# Reading a nanobody's interface with GroES

The starting design is a nanobody that sits against two stretches of the bacterial co-chaperonin GroES. Its CDR2 pairs backbone to backbone with the target's N-terminal strand, while its CDR3 follows a second strand into the loop beyond.

Target sequence: MSVRPLHNKILVERDEAEGRTESGIYLPESSKDRPKTGTIKAVGDGSLNTETGERIPLTVKAGDRVIFSSYAGTEIKLDGEELLIMSEDDILAIID

Starting nanobody: QLQLVESGGGLVQPGGSLRLSCEASGFTFDTGFMAWYRQAPGKQRELVAFIIRDLLVGYADSVKGRFTISRDNAKNTVYLQMNSLRPEDTAIYYCAKPEGRSVDKEPDYWGKGTPVTVSS

In silico complex, binder last:
């Protein structure tokens, strides 16, 4: 099954049951609003600039690890994986 | 009650095109997450394509690049544009409403189906 996010959307695999990022940053555990981390699986073609007809590419790409808002995204199960589809605007930071 | 009504099927030559429509109705229906399935004679029903609002589309590998799923929110209608049709695309095509946000589960709601035959 092949999937494609639309516009400026991204498909993210959320890190499960992890209270800190791979870089060792401690995430607060007590709040529903605590940022989450995950890995980008796919990105859209970008938002359309209706004045020029050009697509505005996303600044992130598949493989990037990201921090995003805890309330971001629509959950979907696909091929046994739980994934999130969200806007590029929901990304708070890229983890390097 | 949710009802799904497919249309647009028929007989077409190889290489031809058809556009299927699925009109949804019902007070409790959210057309945000919709799918097309097909069942060829003697085969199990298989997922062809799905769409989640303006967020994501997905395609079976056998139809990628030839079929395009889309939606018209004002008409509560989902479309399947089928181009470059092949005899192996011959099947009954069903519009379906997946449960929740999972494409792994069999949908709760199905249309009646619209037959498509690709033959010279």
């Amino acid at each position: 099954m092949s999937v494609r996010p639309l516009h400026n959307k991204i498909l993210v695999e959320r890190d499960e049951a992890e209270g800190r990022t791979e870089s060792g940053i401690y995430l607060p555990e007590s709040s529903k609003d605590r940022p989450k981390t995950g890995t980008i699986k796919a990105v859209g073609d970008g938002s359309l600039n209706t004045e020029t007809g050009e697509r505005i590419p996303l600044t992130v790409k598949a493989g990037d690890r990201v921090i995003f808002s805890s309330y971001a995204g629509t959950e979907i199960k696909l091929d046994g994986e739980e994934l999130l589809i969200m806007s590029e605007d929901d990304i708070l930071a890229i983890i390097d | 009650q949710l009802q799904l009504v497919e249309s647009g099927g028929g007989l077409v030559q190889p290489g031809g095109s058809l556009r299927l429509s699925c009109e949804a109705s019902g007070f409790t229906f959210d057309t945000g997450f919709m799918a097309w399935y097909r069942q060829a004679p003697g085969k199990q029903r298989e997922l062809v394509a799905f769409i989640i609002r303006d967020l994501l589309v997905g395609y079976a590998d056998s139809v990628k690049g030839r079929f395009t799923i889309s939606r018209d929110n004002a008409k509560n209608t989902v479309y399947l544009q089928m181009n470059s049709l092949r005899p192996e695309d011959t099947a009954i095509y069903y519009c379906a409403k997946p449960e929740g946000r999972s494409v792994d589960k069999e949908p709760d709601y199905w249309g009646k189906g619209t037959p498509v035959t690709v033959s010279s």

All structures here are computer models, and all effects on binding are predicted from them rather than measured. Residues are numbered sequentially along each chain, without an antibody numbering scheme. Each mutant makes one edit to the working design, the best nanobody so far, and is compared with it.

## The paired strands

What does Y to V at position 59 do?

Prediction: The mutant ranks better and becomes the working design. This CDR2 position keeps its backbone hydrogen bond with target S2, and binder D61 gains one to the S2 backbone. Valine favors extended strands, which may help this segment settle against the target.

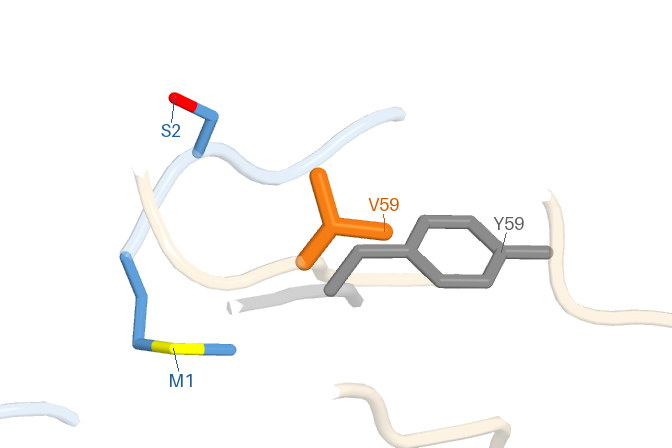
Y to V at position 59 near target M1 and S2, with the old side chain gray, the new one orange and target residues blue. Each close-up shows one of several predicted models, with close polar atoms joined by dashes; the discussion ignores those that don't recur across predictions.

How does R to K at position 101, in CDR3, fare?

Prediction: The ranking hardly moves, so arginine stays. Lysine preserves the positive charge, the contact with target E75 and the backbone bond with K77. Losing contact with target T74 seems to cost little.

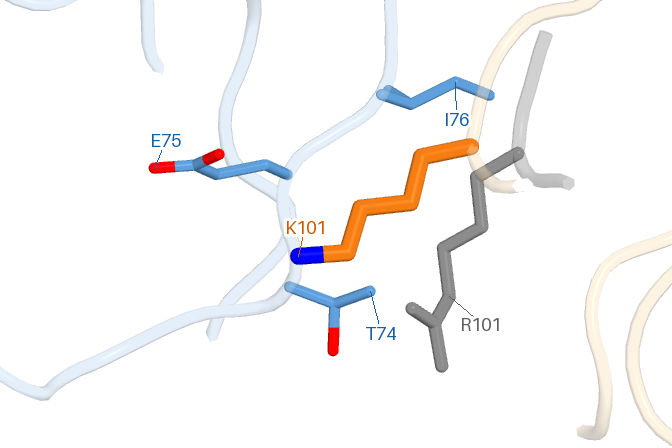
R to K at position 101, with target T74, E75 and I76.

## CDR2 along the N-terminal segment

What happens with L to T at position 55?

Prediction: Expected binding is about the same, and leucine remains. The smaller threonine no longer reaches target I85, but still rests against K9 and keeps the backbone bond with L6.

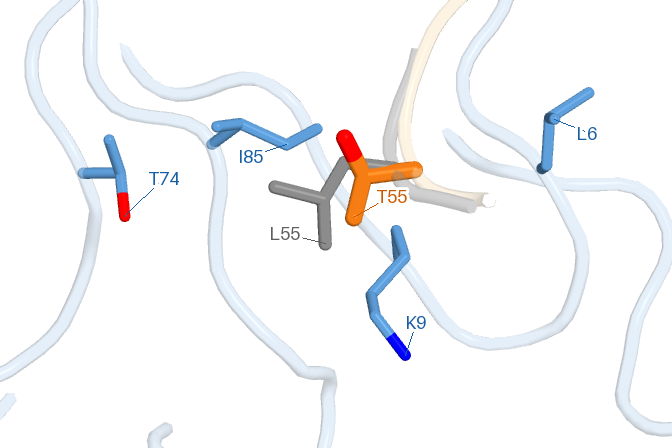
L to T at position 55, with target L6, K9, T74 and I85.

What about V to Y at position 57?

Prediction: This edit is expected to hurt greatly and is dropped. Tyrosine keeps valine's backbone bond with target R4 and its packing against R4 and L6, while binder L56 gains contact with target V3. The ring may be awkward to accommodate, but the contacts do not explain the loss.

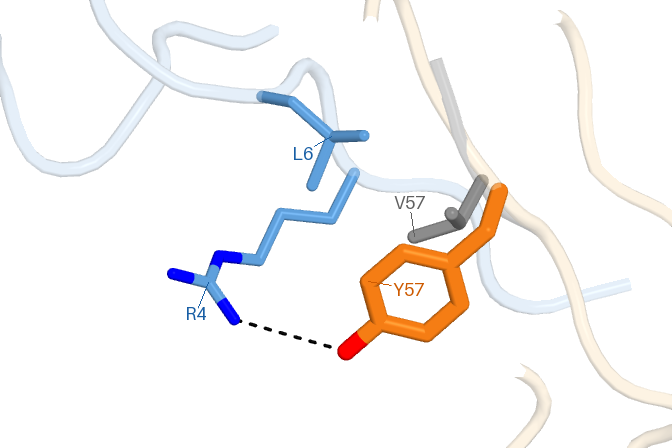
V to Y at position 57, with target R4 and L6.

How does L to F at position 55 compare?

Prediction: It ranks about level, so leucine is retained. Phenylalanine meets target K9 and I85 as leucine does, with the same backbone bond to L6. Together with the threonine result, this suggests that the backbone matters more here than side-chain size.

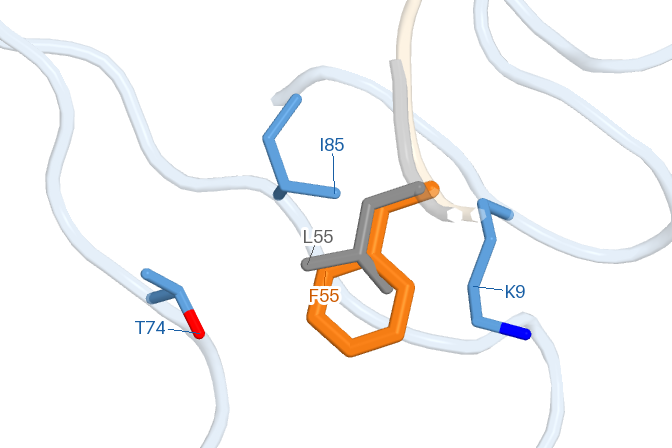
L to F at position 55, with target K9, T74 and I85.

What follows from L to W at position 56?

Prediction: The mutant ranks far lower and is set aside. Leucine lies against target R4, P5 and I85. With tryptophan, the nanobody cannot be placed reliably, so its contacts are unknown. The double ring may simply be too large for the space.

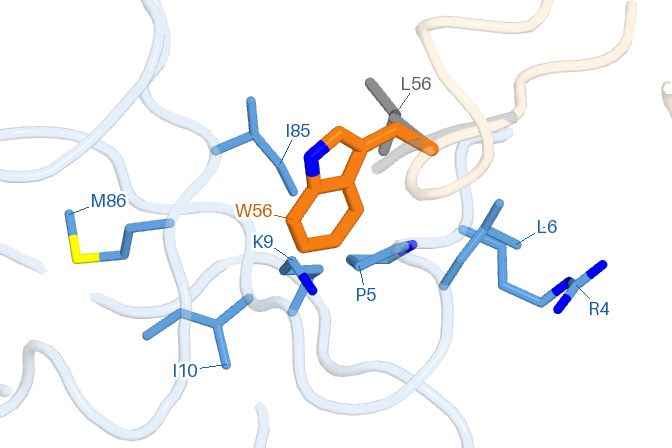
L to W at position 56, overlaid on the earlier design's pose, with target residues including R4, P5 and I85.

## CDR3 and the middle of the CDR2 strand

What is the effect of S to N at position 102?

Prediction: The edit is computed to be favorable and is carried forward. Serine only grazes target K77, whereas the longer asparagine packs against it. Binder R101 and V103 both gain contact with target I76, suggesting that CDR3 sits more closely.

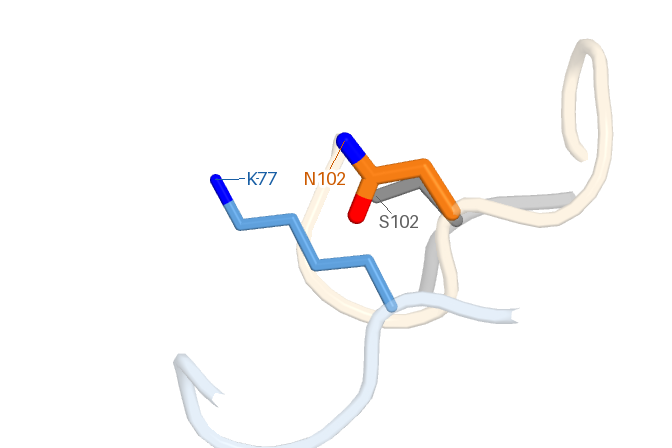
S to N at position 102, with target K77.

How does G to F at position 58 fare?

Prediction: Modelled binding is much weaker, so glycine stays. Glycine lightly brushes target M1, S2 and V3. The new ring packs against V3, as binder L56 now does, but binder L47 loses target M1, and binder F50 loses both M1 and V3. Having no side chain at 58 probably leaves room for those hydrophobic contacts.

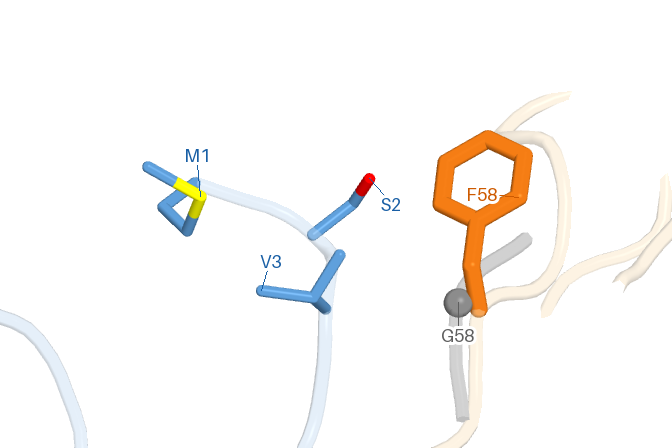
G to F at position 58, with target M1, S2 and V3.

What does R to Y at position 101 do?

Prediction: It ranks higher, and tyrosine joins the working design. Both residues contact target T74 and I76 and make the backbone bond with K77, while binder V103 loses its contact with target I76. An aromatic ring may cover this patch better than a flexible, charged chain, although no added contact accounts for the gain.

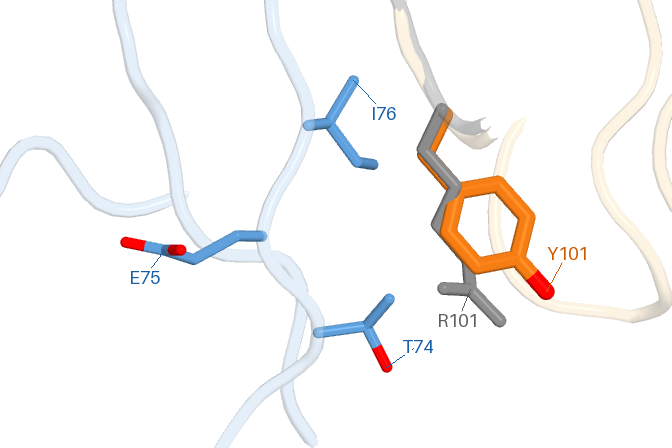
R to Y at position 101, with target T74, E75 and I76.

## CDR2 around target P5 and L6

What happens with D to F at position 54?

Prediction: The edit is computed to be roughly neutral and is not kept. Either side chain only skims target L6, H7 and K9, which may be why such different chemistry matters so little.

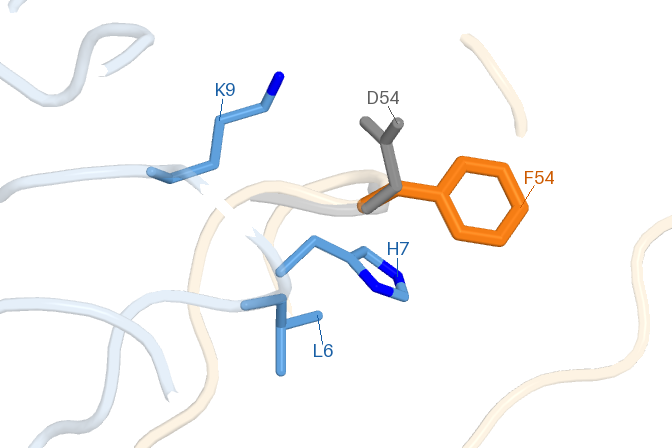
D to F at position 54, with target L6, H7 and K9.

And L to Q at position 56?

Prediction: This mutant ranks far worse, leaving leucine in place. In the working design, leucine now touches target V3, R4 and P5. Glutamine keeps V3 and reaches I85 but loses R4 and P5. Its polar amide probably suits this largely nonpolar patch poorly, and the tryptophan result suggests that size matters too.

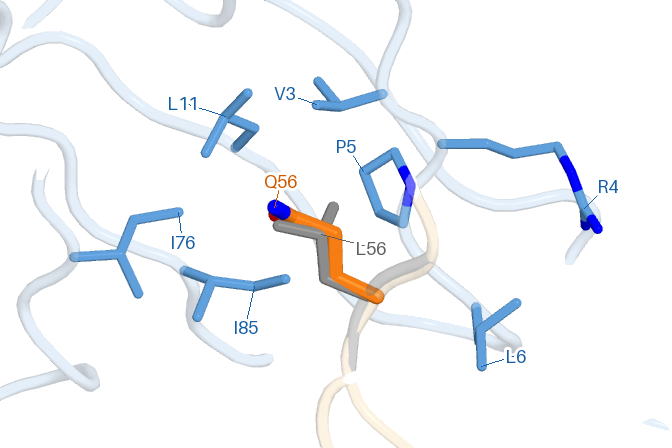
L to Q at position 56, with target residues including V3, R4, P5 and I85.

## CDR3 at the target's D79 loop

How does D to K at position 104 compare?

Prediction: Computed binding is weaker, and the edit is dropped. Aspartate packs against target L78 and D79 and hydrogen-bonds to the backbone of D79 and G80, despite D79's nearby negative charge. Lysine forms a salt bridge with D79 but gives up those bonds and the L78 contact. The charge pairing apparently does not make up for them.

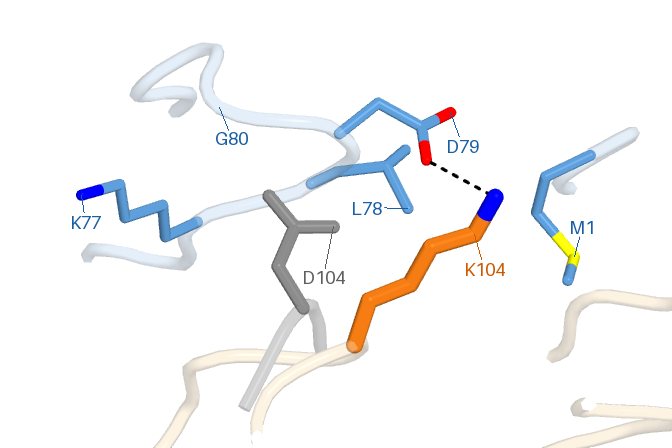
D to K at position 104, with target residues including L78, D79 and G80.

What about D to T at position 104?

Prediction: It ranks lower, so aspartate remains. Threonine removes the like-charge pairing and preserves packing with target L78 and D79, but lacks the hydrogen bonds to the loop backbone. Those bonds therefore look like the important difference.

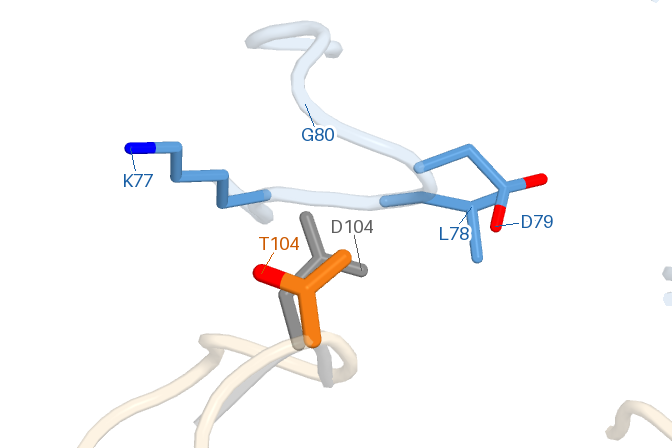
D to T at position 104, with target K77, L78, D79 and G80.

What is the effect of D to F at position 104?

Prediction: The edit is computed to be unfavorable and is left out. Phenylalanine touches target M1 as well as L78 and D79. Binder D61 also bonds to the M1 backbone, as it does in the threonine mutant. Neither addition seems to replace aspartate's hydrogen bonds to the loop.

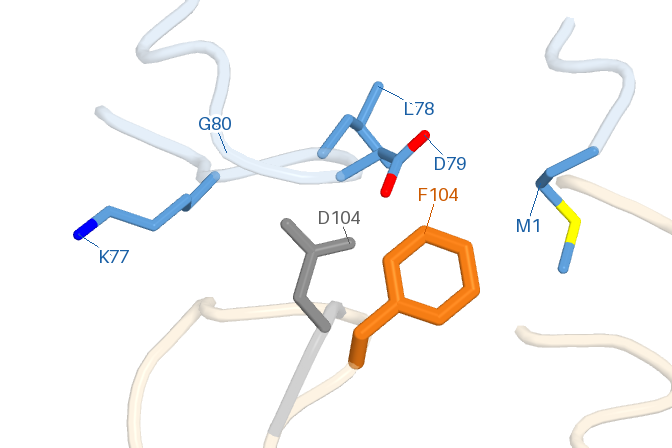
D to F at position 104, with target residues including M1, L78, D79 and G80.

## CDR2 opposite target R4

What does V to Q at position 57 do?

Prediction: The rank is essentially unchanged, and valine stays. Glutamine retains the backbone bond with target R4 and the packing against R4 and L6. It adds another hydrogen bond to R4, whose benefit may be offset by the cost of shedding water.

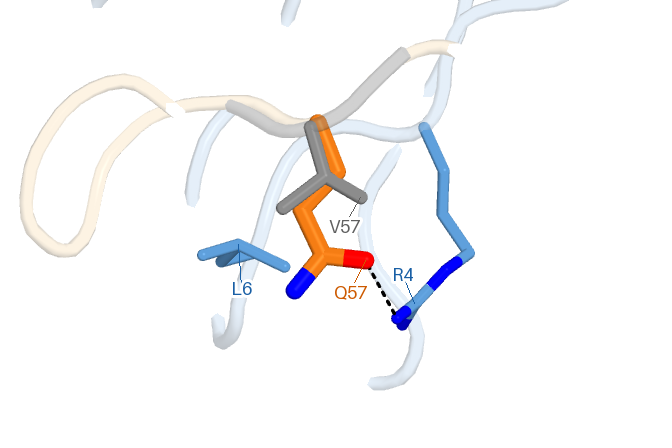
V to Q at position 57, with target R4 and L6.

How does V to D at position 57 fare?

Prediction: It is expected to make little difference, so valine is kept. Aspartate holds the backbone bond and forms a salt bridge with target R4, but loses the packing against R4 and L6. The gain and loss plausibly cancel.

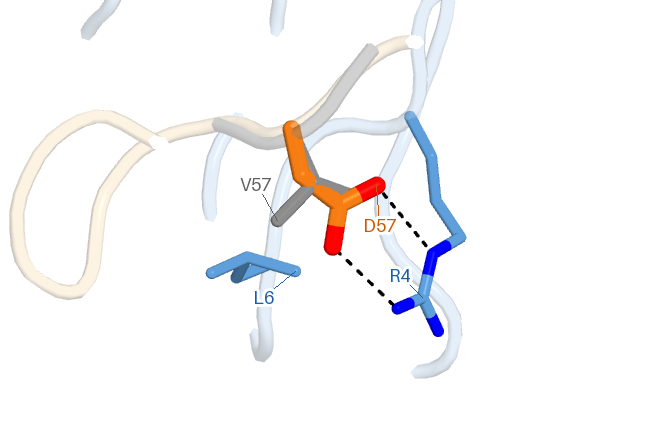
V to D at position 57, with target R4 and L6.

## The whole interface

The best design combines Y to V at position 59, S to N at position 102 and R to Y at position 101. Its predicted binding is far stronger than the starting design's, with moderate confidence in the modelled interface.

Final nanobody: QLQLVESGGGLVQPGGSLRLSCEASGFTFDTGFMAWYRQAPGKQRELVAFIIRDLLVGVADSVKGRFTISRDNAKNTVYLQMNSLRPEDTAIYYCAKPEGYNVDKEPDYWGKGTPVTVSS

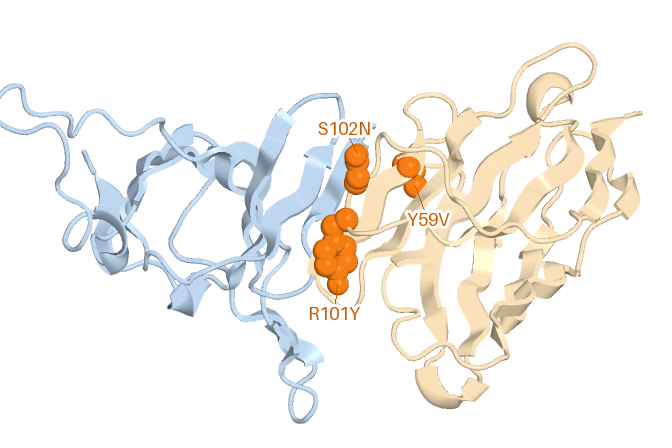
The final complex, with the target pale blue, the binder pale orange and side chains that differ from the start as orange spheres.

The predictions favor a binder that pairs with both target segments through its backbone: binder positions 55, 57 and 59 with target L6, R4 and S2, and positions 101 and 103 with target K77. Along CDR2, they favor valine at 59, a medium-sized hydrophobic leucine at 56 and glycine at 58, which appears to let binder L47 and F50 reach the target's N-terminus. In CDR3, they favor aromatic tyrosine at 101, asparagine at 102 and an aspartate at 104 that hydrogen-bonds to the target's loop backbone.

Binder positions 54 and 55 tolerate the replacements tried, and 57 accepts glutamine or aspartate without clear benefit. The predictions argue against bulky rings at 56, 57 or 58, a polar amide at 56, and trading the hydrogen bonds at 104 for a salt bridge or extra packing.